A minibinder against a HicB-like antitoxin domain protein

The chemical problem at this site is to cover a mixed surface, where a helix, a loop and a short strand place nonpolar side chains among acidic ones and exposed backbone. The target is a Chloroflexota protein containing a HicB-like antitoxin domain, and the binder is a 67-residue minibinder. Nothing here is measured in a lab: structures and outcomes are both computed.

Target sequence: MMKFNYAVVYERTPNNYGAYVPDLPGCVATGKGWEEIQTTVREAIVFHIEGLIENGDPVPDPQMSVGEAMAYHVASLSDAGESVPDLETTFGMVEVDVTRPKTAEAG

Starting binder: SSKEAEIIAKALASYLRQQGEDVDAIFSSFETEDDFREFLKEEMEMSEESTEFFVKHFEDVKAKFQQ

Every change is made in the binder. Each mutant is compared with the parent sequence, meaning the best design so far, and its changes are carried forward only where stated.

Glu45Lys reverses the charge of a loop residue whose backbone hydrogen-bonds to target Ser65. For predicted binding, the change is inconsequential. Lysine keeps the bond, and binder Gln18 gains a contact with target Trp34. A bond made through the backbone probably depends little on the side chain.

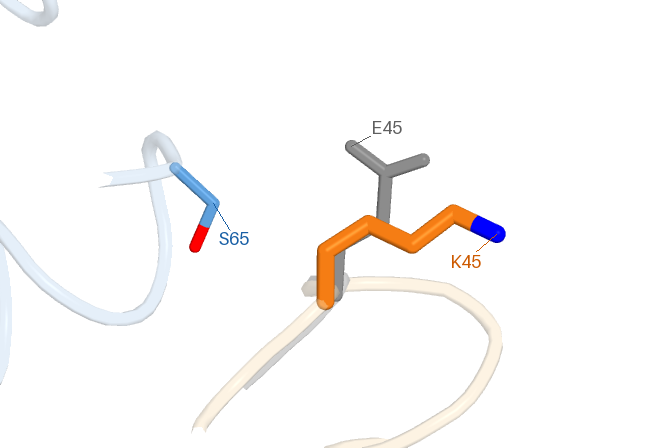
Glu45Lys beside target Ser65, with the old side chain gray, the new one orange and target residues blue. In every panel, a dashed line is a polar contact in that particular model; a bond that most other predictions lack is treated as absent in the text.

Phe54Tyr adds a hydroxyl to a helix 4 ring that rests on target Met70, Ala71 and Val74. Predicted binding is severely impaired. No reliable bound arrangement emerges, so there are no contacts to inspect, but the hydroxyl may be hard to accommodate on this largely nonpolar patch.

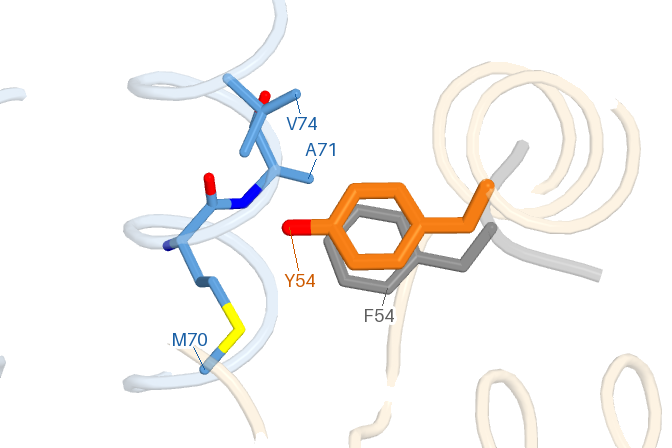
Phe54Tyr with target Met70, Ala71 and Val74.

Ile8Leu+Met44Pro alters helices 1 and 3. Ile8 touches target Val74, while Met44 lies against target Gly67 and Met70 and hydrogen-bonds through its backbone to Ser65 and Gly67. The computed effect is strongly unfavorable, and the binder cannot be placed with confidence. Proline lacks an amide hydrogen and may distort that bonding backbone, though its effect cannot be separated from that of Ile8Leu.

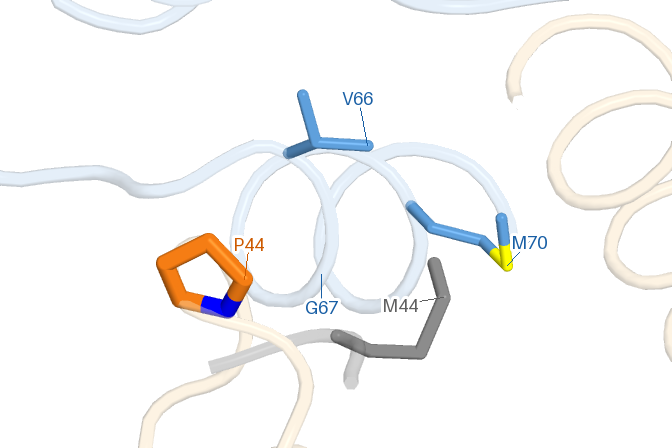
Met44Pro overlaid on the parent sequence's bound structure, with target Val66, Gly67 and Met70.

Ala11Phe enlarges a helix 1 side chain that touches target Met70 and Phe91. In the prediction, this mutant looks like an improvement, and it becomes the parent sequence. The ring keeps both contacts and also reaches target His73, Val74, Leu77 and Thr89, probably filling space that alanine leaves empty between helix and strand. Binder Glu6 and Ile7 now meet target Val84, and binder Lys10 hydrogen-bonds to the backbone of target Pro85. Target Asp86 loses both its salt bridge with Lys10 and its close approach to the like-charged Glu6.

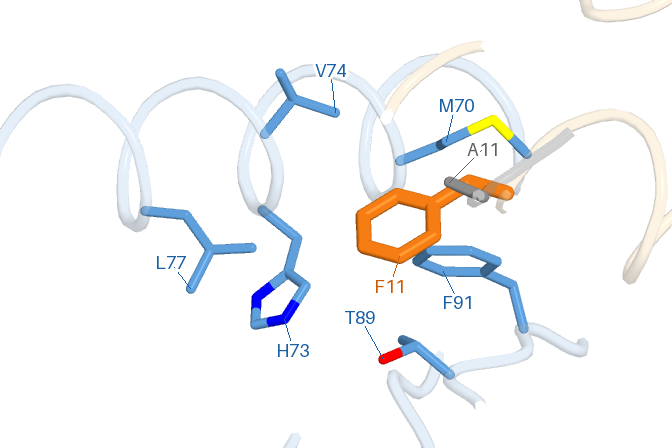
Ala11Phe among target Met70, His73, Val74, Leu77, Thr89 and Phe91.

Tyr15Ile+Phe53Tyr replaces a helix 1 ring lying on target Val66 and Met70 and a helix 4 ring lying on target Val74 and Ala75. The pair greatly impairs modelled binding. Ile15 keeps the old contacts and adds target Phe91, while Tyr53 trades its packing for a hydrogen bond to target Ser78. Binder Glu6 and Ile7 leave target Val84, and binder Met44 loses its backbone bond to target Gly67. Such scattered losses suggest that the binder shifts, and either change could be responsible.

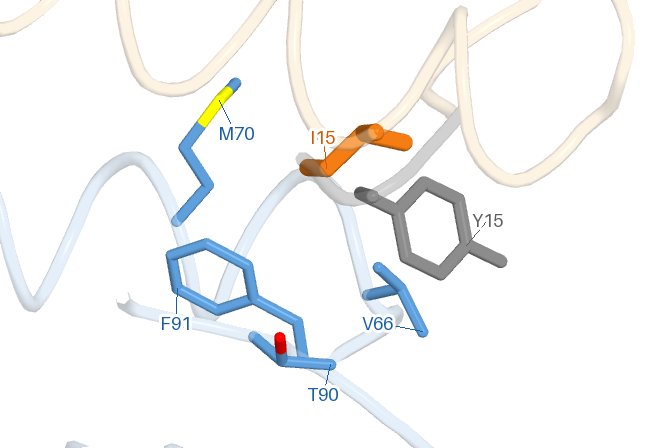
Tyr15Ile with target Val66, Met70, Thr90 and Phe91.

Met44Leu+Met46Tyr replaces two methionines that sit against target Gly67, the first also bonding through its backbone to target Ser65 and Gly67. The predicted call is sharply reduced binding. No dependable model of the complex results. Glycine lets a partner approach closely, so a branched chain or rigid ring may fit less well than flexible methionine, but neither change is tested alone.

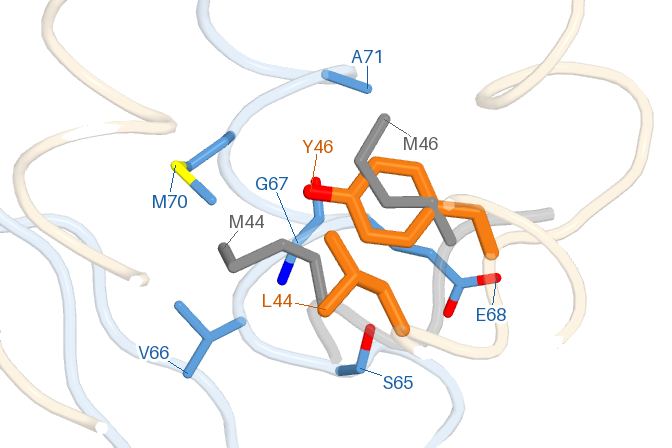
Met44Leu+Met46Tyr near target Ser65, Gly67, Glu68 and Met70.

Met46Asn puts a short polar amide at the loop position covering target Gly67. For predicted binding, this is harmful. Asparagine still touches the glycine, but binder Phe53 loses target Ala75 and binder Phe54 loses target Val74. Methionine may help hold the neighboring helix 4 in place.

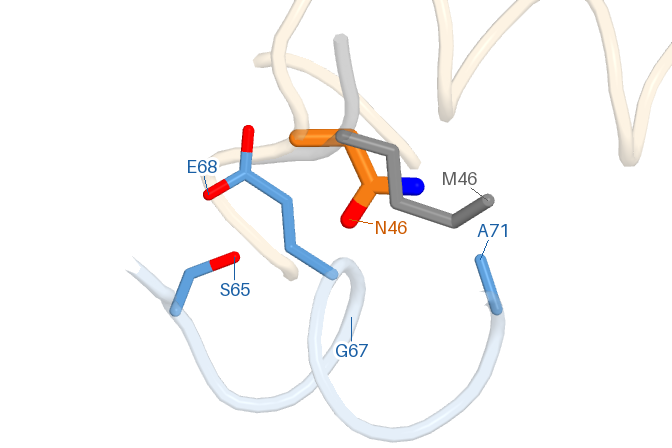
Met46Asn with target Ser65, Gly67, Glu68 and Ala71.

Tyr15Leu exchanges the ring on target Val66 and Met70 for an aliphatic chain. Binding is expected to be badly impaired. Leucine touches both residues and target Phe91, yet binder Ile8 and Phe53 come off target Val74, and the backbone bond from binder Met44 to target Gly67 disappears. Together with the Ile15 mutant, this suggests that tyrosine's size or shape helps seat the whole binder.

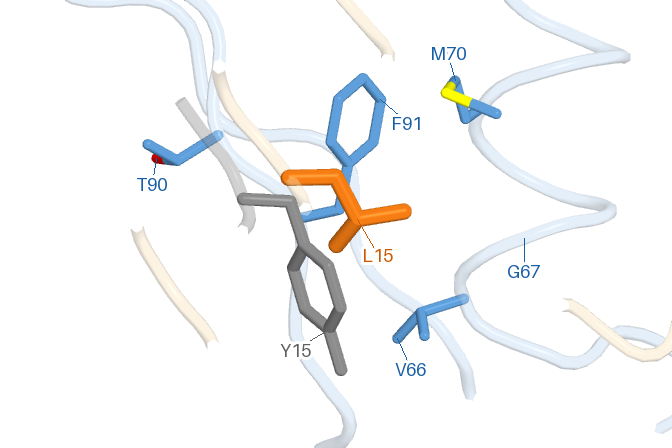
Tyr15Leu with target Val66, Gly67, Met70, Thr90 and Phe91.

Gln18Lys+Ser50Thr alters two polar contacts. Gln18 in helix 1 hydrogen-bonds to target Thr90 and the Phe91 backbone, and Ser50 in helix 4 to target Glu68. The modelled result is very unfavorable. Lys18 now rests on target Trp34, Thr50 merely touches Glu68, and binder Phe53 and Phe54 lose target Ala75 and Val74, respectively. The missing hydrogen bonds are a plausible cause, though the share of each change is unknown.

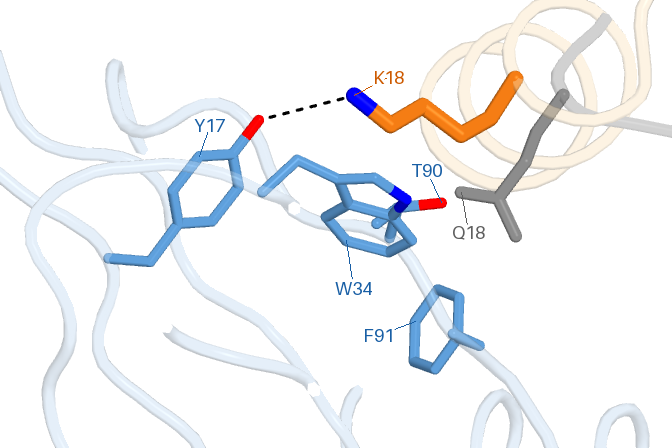
Gln18Lys with target Tyr17, Trp34, Thr90 and Phe91.

Lys3Leu+Ile7Leu changes the start of helix 1, where Lys3 only grazes target Val84 and Ile7 meets target Val74, Leu77 and Val84. As computed, the mutant looks like a step forward, and it becomes the parent sequence. Leu3 lies against target Ser83 and Val84, and Leu7 keeps isoleucine's partners. Binder Glu4 gains target Val74, and binder Lys10 gains target Val84. Fuller nonpolar cover of the target loop probably helps, but the credit belongs to the pair.

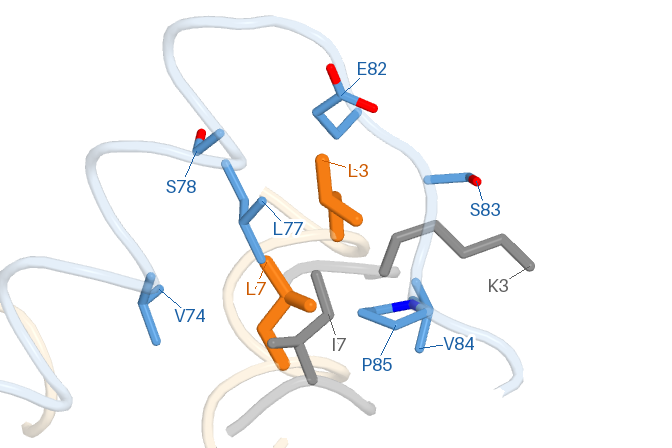
Lys3Leu+Ile7Leu with target Val74, Leu77, Ser83 and Val84.

Gln18Asn+Phe54Tyr shortens the amide bonded to target Thr90 and adds a hydroxyl to the ring on target Met70, Ala71 and Val74. The combination impairs predicted binding. Asn18 hydrogen-bonds to target Glu88 and Thr90, and Tyr54 bonds to the backbone of target Gly67 and Ala71 but leaves Val74. Binder Phe53 gains target Ala71, while binder Leu3 moves from target Ser83 and Val84 to Ser78. The added hydrogen bonds apparently do not repay the disturbed packing.

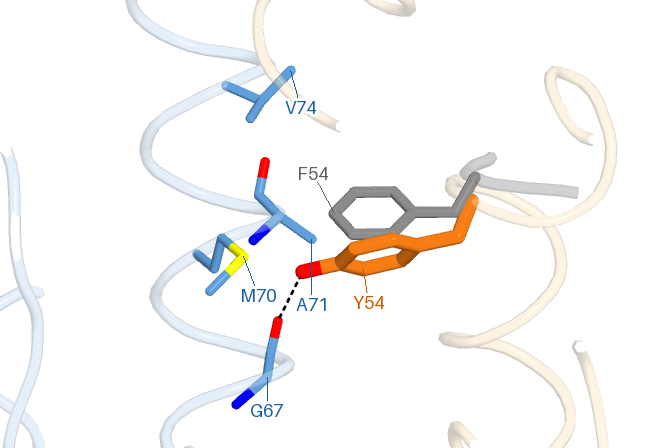
Phe54Tyr with target Gly67, Met70, Ala71 and Val74.

Glu6Val removes a charge from a helix 1 position touching target Val84. The prediction is that it does essentially nothing to binding. Valine makes the same contact, which suggests that this spot needs no particular charge.

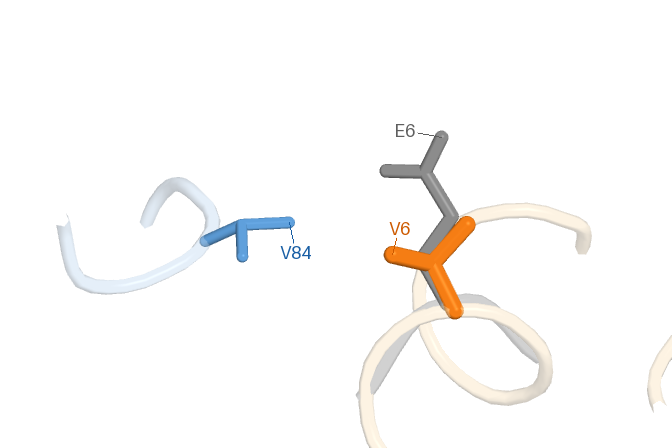
Glu6Val beside target Val84.

Phe11Leu+Gln18Asn shortens the amide bonded to target Thr90 and replaces the ring that now touches target Met70, His73, Val74, Leu77, Pro85, Thr89 and Phe91. For modelled binding, the pair is harmful. Asn18 keeps its bond, but Leu11 reaches only target Met70, Thr89 and Phe91. Lost packing at position 11 is the likelier cause, although this mutant does not isolate it.

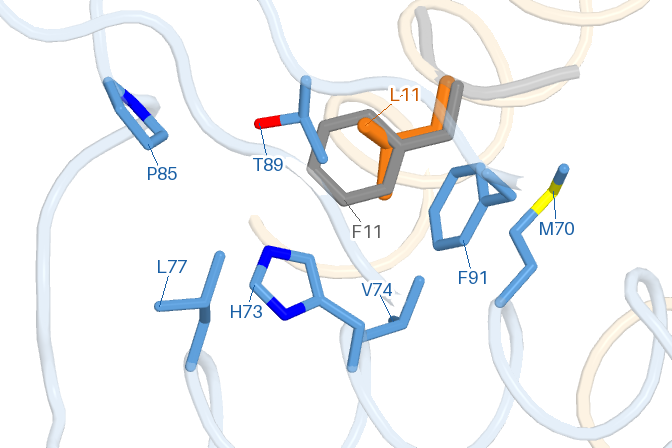
Phe11Leu among target Met70, His73, Val74, Leu77, Pro85, Thr89 and Phe91.

Leu7Val+Gln18Phe shrinks the side chain on target Val74, Leu77 and Val84 and puts a ring in place of the amide bonded to target Thr90. Computed binding under these changes is weakened. Val7 falls short of Leu77, and Phe18 leans on target Trp34 with no bond to Thr90. Either loss could account for the result.

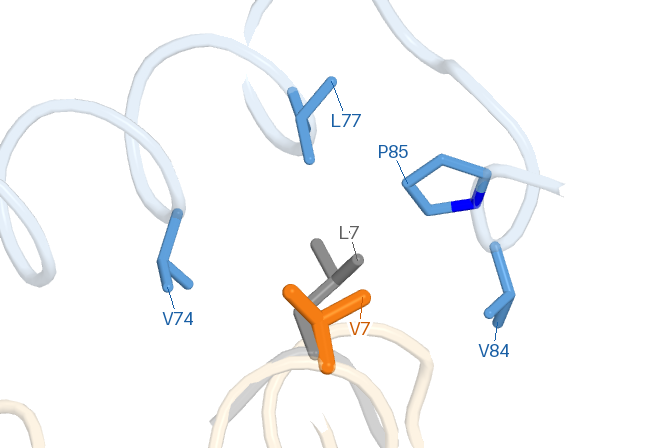
Leu7Val with target Val74, Leu77, Val84 and Pro85.

Phe11Gln substitutes a polar chain for the ring lying between the target's helix and strand. The predicted effect is unfavorable. Glutamine retains target Met70, Thr89 and Phe91 but gives up His73, Val74, Leu77 and Pro85. Binder Glu4 also loses target Val74, while binder Met44 gains target Met70. Like alanine and leucine, glutamine appears to leave this pocket underfilled.

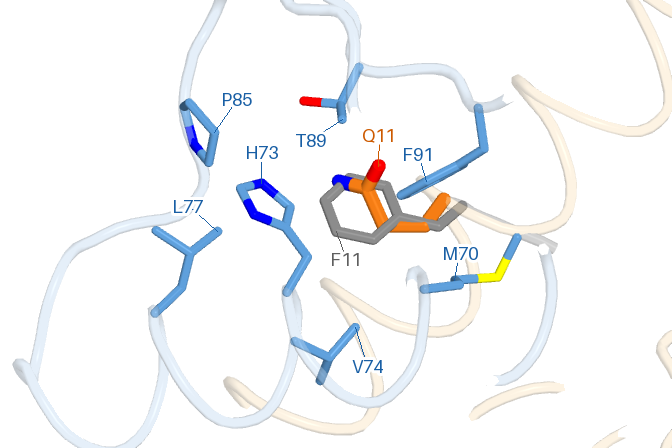
Phe11Gln among target Met70, His73, Val74, Leu77, Pro85, Thr89 and Phe91.

Met46Tyr+Ser47His alters the loop where Met46 covers target Gly67 and Ser47 hydrogen-bonds to target Glu68 through both backbone and side chain. In the prediction, the mutant looks like a large step backward. Its placement on the target is too uncertain to show contacts. Rings may crowd this close approach, and both mutants containing Tyr46 fare similarly, but each carries a second change.

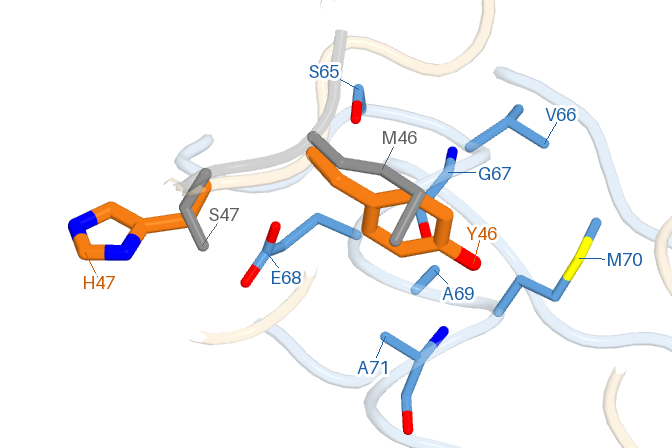
Met46Tyr+Ser47His overlaid on the parent sequence's bound structure, with target Ser65 through Ala71.

The best design overall is Lys3Leu+Ile7Leu+Ala11Phe. It is predicted to bind far better than the starting binder, and its interface is modelled with confidence.

Final binder: SSLEAELIAKFLASYLRQQGEDVDAIFSSFETEDDFREFLKEEMEMSEESTEFFVKHFEDVKAKFQQ

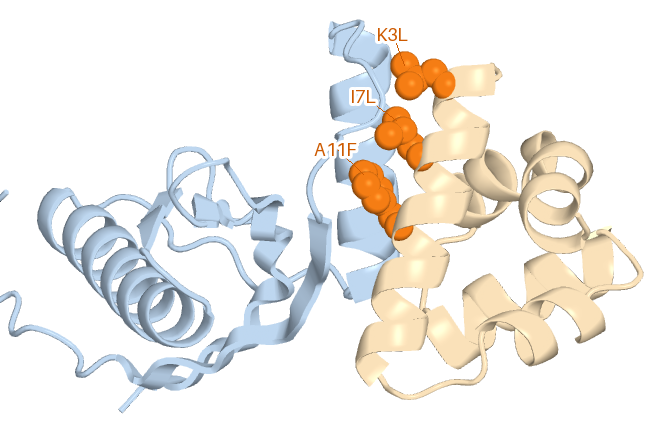
The final complex, with the target pale blue, the binder pale orange and the side chains changed by Lys3Leu+Ile7Leu+Ala11Phe as orange spheres.

The predictions favor a binder that covers the target's nonpolar surface around Met70, Val74, Leu77 and Phe91 and extends onto Val84. On binder helix 1, this means phenylalanine at position 11, the one gain traced to a single change, tyrosine at 15, and leucines at 3 and 7 as a pair. On helix 4, it means keeping phenylalanines at 53 and 54, with the firmer evidence at 54.

Around that core, the favored binder keeps Met44 and Met46 against target Gly67, Ser47 and Ser50 bonded to target Glu68, and Gln18 bonded to target Thr90, although only Met46 among these is changed alone. Binder positions 6 and 45 tolerate the charge changes tried. The predictions argue against smaller side chains at 11, aliphatic ones at 15, a hydroxyl on the ring at 54 and a short polar residue at 46. More tentatively, they also disfavor proline, branching or rings in the stretch facing target Gly67 and Glu68.